Binder design against a DUF3846 domain-containing protein

A phenylalanine at the very end of the target chain marks one edge of this site, which also takes in a tyrosine, a pair of adjacent glutamates and several aliphatic side chains. The target is a DUF3846 domain-containing protein from Oscillospiraceae, and the binder is a 77-residue helical minibinder.

Target sequence: MKVVIVEPNKPAYATEIGDDYKSIHDAVGGLIEPIYFLKEQGVVMVGNEEAKLLNMEGNRRFPEGIVAGPFIICGDNGEDFCSLTDEQCAKYVDMFSQPHTITQDEVEQDMKIEISFF

Starting binder: VARREYAEQLRARIRRRLELIREYGGEEVYREVVRRFPPELARANRSSSARDLRRLLRALKYILWFLLQEERRRARR

Structure prediction before any mutation:
């Protein structure tokens, strides 16, 4: 499965991983969480559900909030996660090429905001 | 991704997160959480819906996060 990997303080890169749950779990470092911040149909972010609970580093800012810890970008066909196209890989490698500087205080504040809207 | 595998992982994490809430919040907090979410907890034990399981898991995450922040405040004085 072709994916884009986005890690804190690093430029994104494309790679291949297994399409099984363990491969995705290991890529994000724990229990997976689908994240629906991208606009493109059939593409999803998958992060670590416990990243903020475990005080992982802030990764990237979005209008919807801060994502902490590593996340991947993969395809979503409505039933399963699947490969990105090569064009999609290039698009998201470019989109996430510049790391963001995010403090732990900002991640904590983002968590408070997230809770207030739950 | 195998939906059954994922749902099992979510259920296991829900159980573990309840244990941590009991550990950090004590018996009274634990009983209040269990009393507040009986339909959701019953559904999580039998449901294969990842959406329902994720929603419950998030609620427990916010409770546990709050308990951990209280612990941090006490340690700082």
């Amino acid at each position: 499965m072709k994916v884009v990997i986005v890690e804190p303080n690093k430029p994104a890169y494309a790679t291949e991983i297994g399409d099984d749950y363990k491969s995705i779990h290991d890529a994000v470092g724990g229990l997976i969480e689908p994240i629906y911040f991208l606009k493109e149909q059939g593409v999803v972010m998958v992060g670590n559900e416990e990243a903020k609970l475990l005080n992982m580093e802030g990764n990237r800012r979005f209008p919807e909030g801060i994502v902490a810890g590593p996340f991947i970008i993969c395809g979503d066909n409505g039933e399963d996660f699947c490969s990105l196209t090569d064009e999609q890989c290039a698009k998201y490698v470019d989109m996430f090429s510049q790391p963001h500087t995010i403090t732990q205080d900002e991640v904590e504040q983002d968590m408070k905001i997230e809770i207030s809207f739950f | 991704v195998a939906r059954r595998e994922y749902a099992e992982q979510l259920r296991a994490r829900i159980r573990r997160r309840l244990e941590l809430i009991r550990e950090y919040g004590g018996e009274e907090v634990y009983r209040e959480v269990v009393r507040r979410f009986p339909p959701e907890l019953a559904r999580a034990n039998r449901s294969s819906s990842a959406r329902d399981l994720r929603r419950l898991l998030r609620a427990l995450k916010y409770i546990l996060w709050f308990l951990l922040q209280e612990e941090r405040r006490r340690a700082r004085r």

Nothing here is measured: the structures are modelled, and the effect of each swap is inferred from the predicted interface. Binder helix 1 lies along target Y21, L31 and E50, while helix 4 covers target E49, L53 and the stretch from E108 to F118. Each round alters the incumbent, the best design so far, and is compared with it. Swaps always refer to the binder.

Round 1, Y6F/L57M/W65L, is predicted to be strongly deleterious. The model cannot place this variant with confidence. In the incumbent, binder W65 spreads over target L53, E108, M111, K112 and I115, a surface that leucine is probably too small to cover. Helix 1 also gives up the Y6 hydroxyl and helix 4 changes at L57, so the cause remains open.

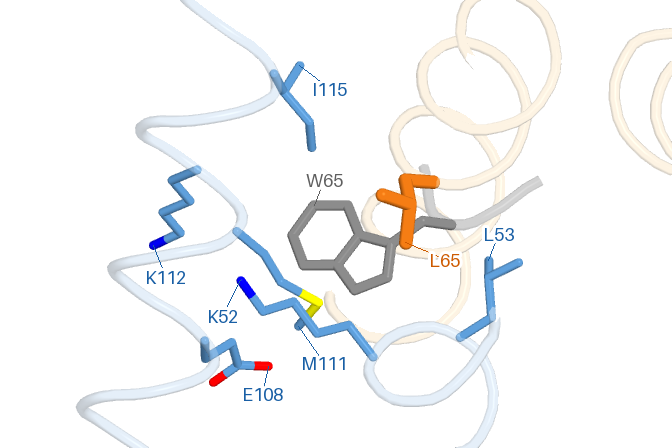
W65L among target L53, E108, M111, K112 and I115, with the old side chain in gray, the new one in orange and target residues in blue. Only one of the repeated predictions is pictured each time, with dashes for its possible hydrogen bonds; some don't hold up in repeat predictions, and the text doesn't count them.

Round 2 brings R13A/K61P/L68F, which is expected to reduce affinity sharply. No reliable binding mode emerges. The swaps remove the salt bridges from binder R13 to target E50 and from binder K61 to target E49, put a proline inside helix 4, and enlarge a side chain that meets target L53. Any of these could contribute.

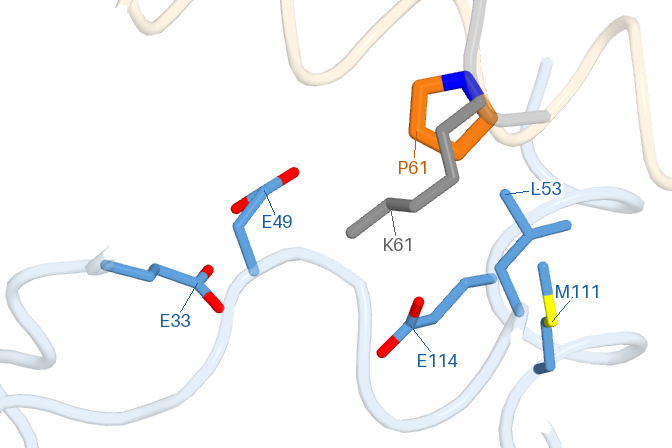
K61P beside target E49, L53 and M111.

L10G, in round 3, is predicted to be highly deleterious. Binder L10 normally rests against target L31, and without it the docking becomes uncertain. Glycine offers no hydrophobic side chain and favors helices poorly, so it may weaken both the contact and helix 1 itself.

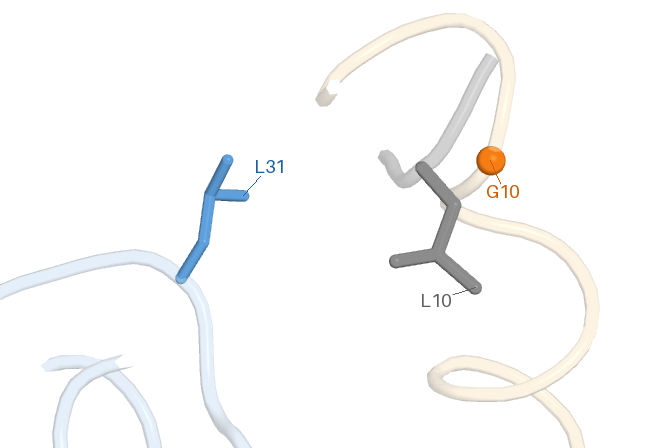
L10G next to target L31.

In round 4, R72M is expected to lower affinity greatly. The complex is no longer confidently modelled, although binder R72, late in helix 4, has no persistent target contact to lose. The contacts do not explain this result.

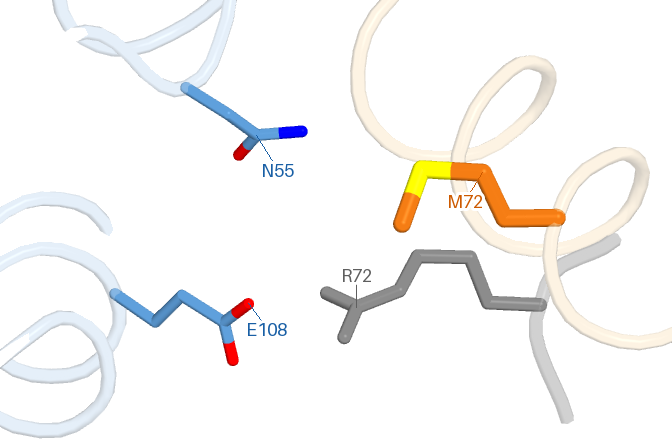
R72M with target N55 and E108.

Round 5 tests E5S, and the prediction is deleterious. Binder E5 in helix 1 lies against the ring of target Y21, whereas serine makes no lasting contact. The carbon stem of glutamate probably supplies packing that the shorter side chain cannot.

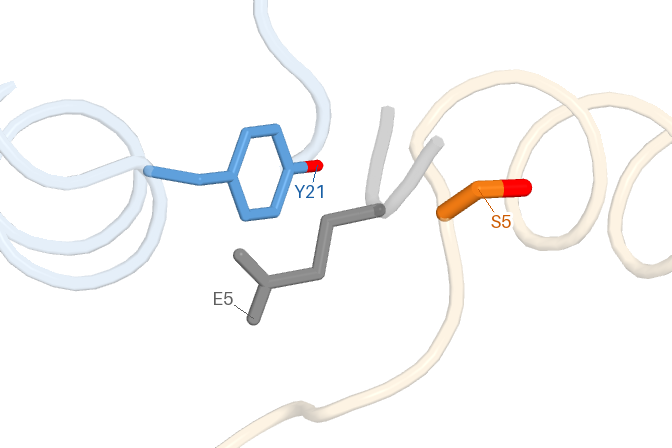
E5S near target Y21.

Y62M follows in round 6 and is expected to reduce affinity. Methionine still touches target M111, E114, I115 and F118 from helix 4, but cannot reproduce the tyrosine's hydrogen bond to E114. Binder R58 picks up a salt bridge with that glutamate, while binder R55 leaves target F118. The site seems to prefer a ring with a polar tip to a flexible nonpolar chain.

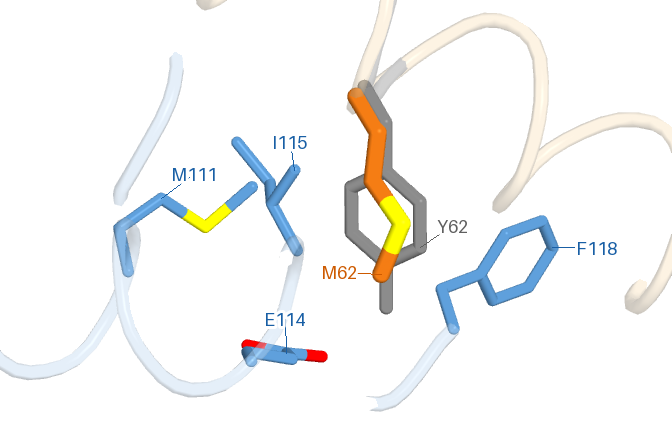
Y62M against target M111, E114, I115 and F118.

For round 7, R3A/Y6F/L57N, the predicted effect is deleterious. Binder R3 and Y6 give up hydrogen bonds to the backbone of target E79 and I32 respectively, though the new phenylalanine packs against target Y21, L31 and I32. Asparagine at 57 loses touch with target E49, and binder K61 with target M111. The costs cannot be separated, but Y6F evidently does not always abolish confident docking.

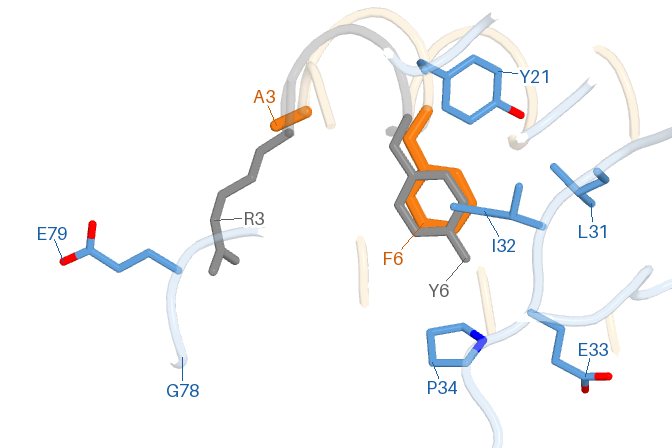
Y6F and R3A with target Y21, L31, I32 and E79.

Round 8 combines L57Y/Y62V/R72F and is expected to reduce affinity severely. The binder's placement is too uncertain to read new contacts. Valine is short and a poor helix former, so it is unlikely to replace Y62 against target M111, E114, I115 and F118. However, a bulky ring also arrives beside target E49, and R72 is again removed.

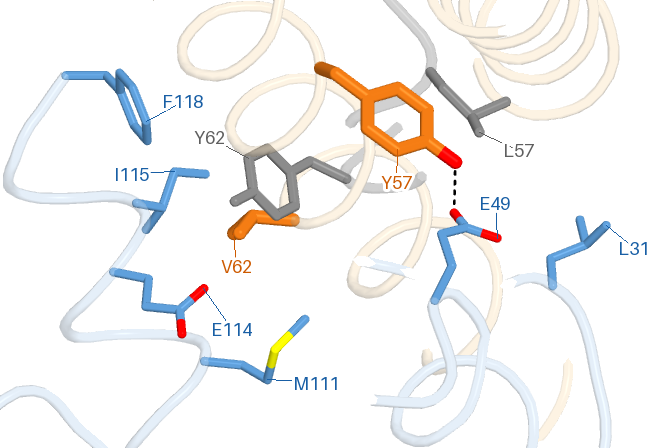
Y62V and L57Y with target L31, E49, M111, E114, I115 and F118.

L10E/R17P/R54N, in round 9, is predicted to be very deleterious. Again no dependable complex forms in the model. A charge replaces the leucine facing target L31, and proline both interrupts helix 1 and removes the salt bridges from binder R17 to target E49 and E50. Binder R54 only grazes target P34, but no swap is isolated here.

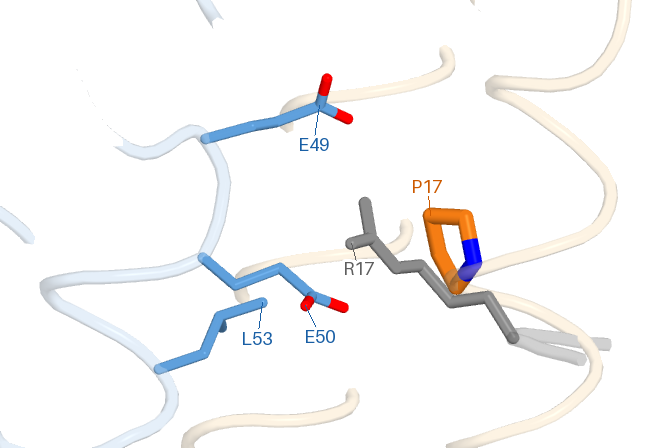
R17P near target E49, E50 and L53.

Round 10 makes the single swap R58G, with a large expected drop in affinity. The arginine lies against target F118, which glycine hardly reaches, and binder R55 loses its contact with the same ring. A long side chain at 58 may hold the target's terminus against helix 4, and glycine may also loosen the helix.

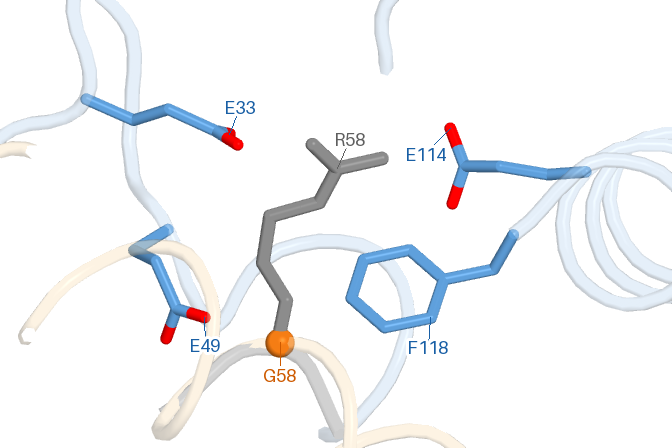
R58G with target E33, E49, E114 and F118.

In round 11, K61A is predicted to be strongly deleterious. Binder K61 forms a salt bridge with target E49, hydrogen bonds to its backbone and packs against target L53 and M111. Without it the model finds no convincing arrangement. Since alanine suits a helix, the likely cause is the loss of the lysine's charged tip and long stem.

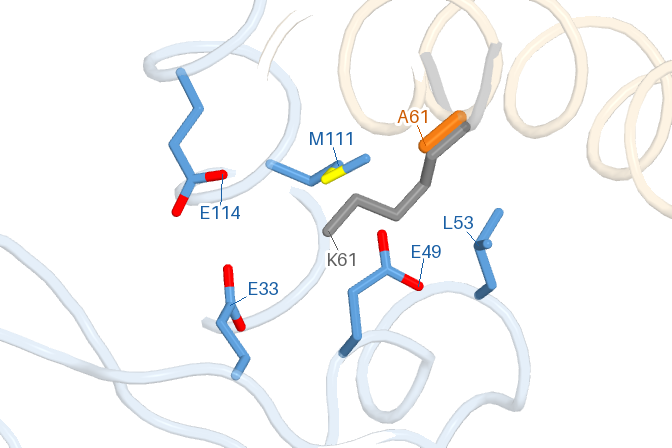
K61A beside target E49, L53 and M111.

Affinity is expected to fall with W65Y, the swap in round 12. Tyrosine keeps the contacts with target M111 and I115 but loses target L53, E108 and K112. Being aromatic is apparently not enough, as the broader tryptophan spans neighboring target helices.

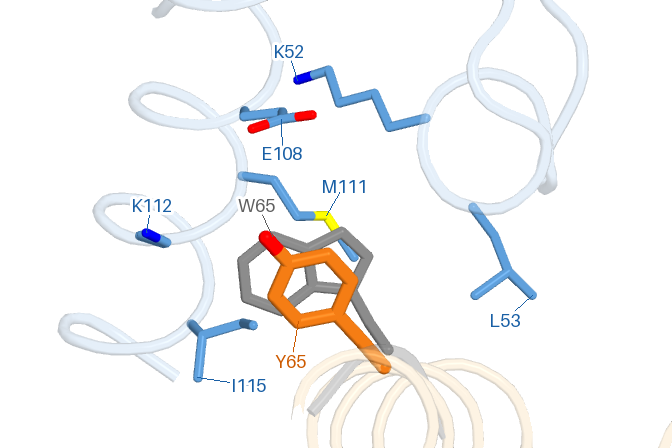
W65Y among target L53, E108, M111, K112 and I115.

Round 13, R58D/L64M/L68F, is predicted to be highly deleterious. It yields no trustworthy pose. Aspartate shortens the side chain on target F118 and brings negative charge near target E33, E49 and E114, which plausibly repels them. Two binder leucines on target L53 change as well, so the blame cannot be assigned.

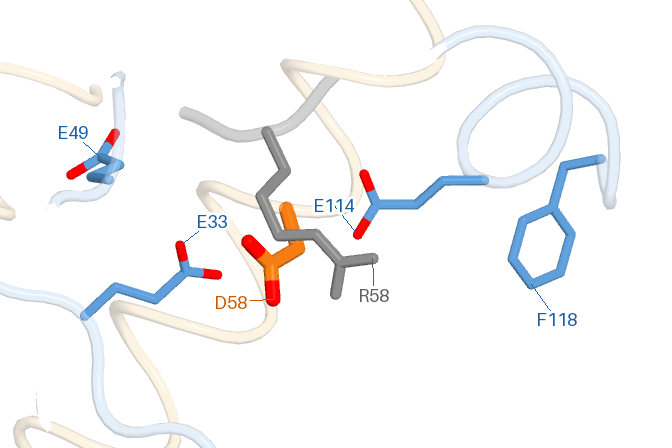
R58D with target E33, E49, E114 and F118.

R54M, in round 14, is expected to reduce affinity. This helix 4 position brushes target P34 as arginine, and target E33 and E49 as methionine. Such faint contacts explain little, although losing positive charge near an acidic surface may matter.

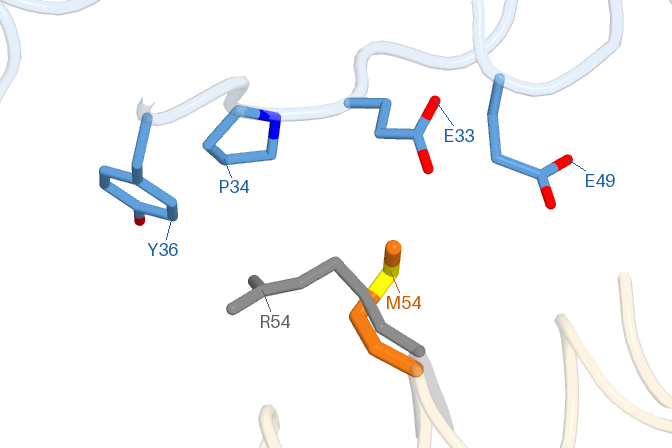
R54M near target E33, P34, Y36 and E49.

Round 15 introduces R17Y, which is predicted to be beneficial. Binder R17's salt bridges to target E49 and E50 give way to a tyrosine that hydrogen bonds to E50 and packs on target E50 and L53. The ring probably helps by covering nonpolar surface while keeping a polar partner for the glutamate. Binder R58 now pairs with target E33 and E49, and binder A2 meets target Y21. Meanwhile binder Y6 loses its hydrogen bond to target I32, and binder K61 its packing on target E49 and L53. This variant becomes the incumbent.

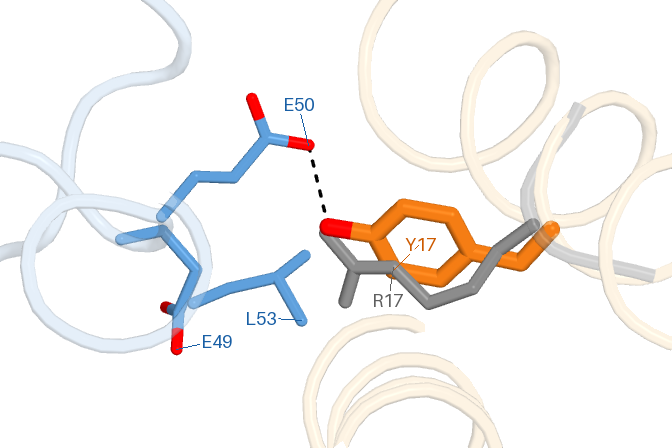
R17Y beside target E49, E50 and L53.

In round 16, L64A is expected to reduce affinity substantially. Alanine falls short of target L53, and binder Y17 no longer packs on target E50. This suggests that L64 both covers the target leucine from helix 4 and helps position the tyrosine on helix 1.

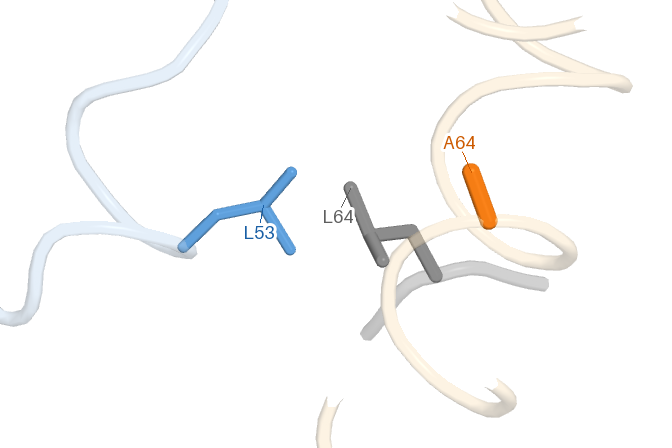
L64A next to target L53.

The prediction for L57K, in round 17, is strongly deleterious. Lysine adds a salt bridge to target E49, and binder K61 and R72 gain contact with target L53 and N55 respectively. Yet binder Y6 leaves target Y21, binder L10 leaves target L31, and binder R58 loses its pairing with target E33. The new charge appears to disturb the seating of helix 1 by more than it repays.

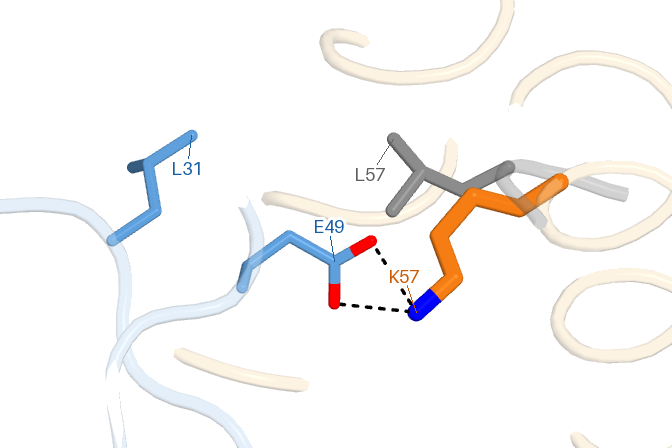
L57K with target L31 and E49.

Round 18 tries V1F/R58F/Y62W and is expected to cut affinity heavily. Phenylalanine at the binder's N terminus gains packing on target D20, Y21, I24 and F81, and binder Y6 recovers its hydrogen bond to target I32. However, binder F58 cannot form the salt bridges to target E33 and E49, and binder W62 loses target E114 and F118. Binder A2 and W65 also lose target Y21 and E108 respectively. The added rings may not make up for the missing polar contacts, but their individual effects are unknown.

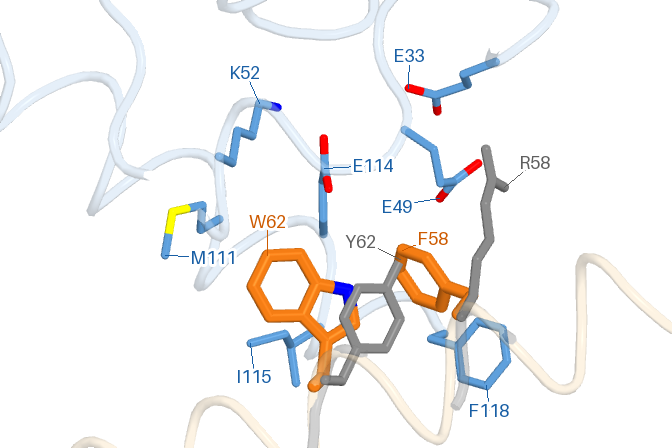
Y62W and R58F with target E33, E49, M111, E114, I115 and F118.

Q9D/A50L/R55H, in round 19, is expected to enhance affinity. Aspartate in helix 1 keeps the glutamine's packing on target Y21, adds a hydrogen bond to it and reaches target L31. Binder H55 lies on target F118 as the arginine did, and position 50 stays clear of the target. Binder K61 regains target L53, while binder R13 and L68 lose packing on target E50 and L53 respectively. The new hydrogen bond is a plausible source of the gain, though no swap is tested alone. All three are retained.

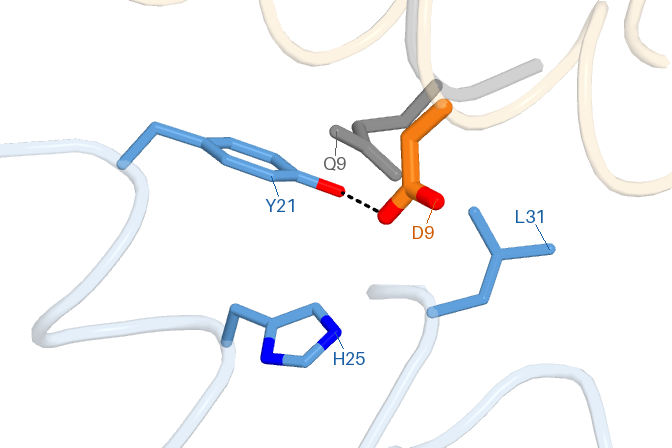
Q9D with target Y21, H25 and L31.

The best design overall is this last incumbent, Q9D/R17Y/A50L/R55H relative to the start, and its interface is predicted with confidence.

Final binder: VARREYAEDLRARIRRYLELIREYGGEEVYREVVRRFPPELARANRSSSLRDLRHLLRALKYILWFLLQEERRRARR

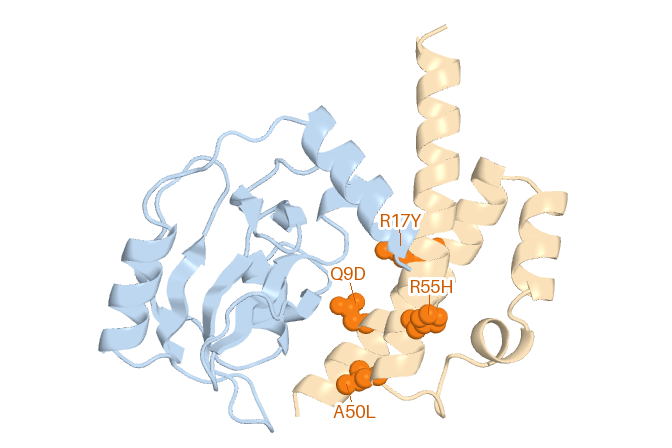
The whole final complex, with the target in pale blue, the binder in pale orange and the side chains that differ from the start as orange spheres.

The predictions favor a binder that covers this target's nonpolar surface with side chains of adequate reach and meets its glutamates at particular points. On helix 1, that means leucine at 10 for target L31, glutamate over serine at 5 for target Y21, and tyrosine at 17 for target E50 and L53. Aspartate at 9 is supported only together with L50 and H55. On helix 4, they favor lysine at 61 for target E49, leucine at 64 for target L53, and arginine at 58 for target F118. Tyrosine at 62 and tryptophan at 65 cover the target surface around M111 and I115, with the tyrosine also hydrogen bonding to target E114.

The predictions disfavor trimming these helical contacts to glycine or alanine, and placing lysine at 57 despite its extra salt bridge. Proline in either contact helix appears only in combinations that fare badly. Arginines at 54 and 72 are also preferred to methionine, even though they show little direct contact with the target.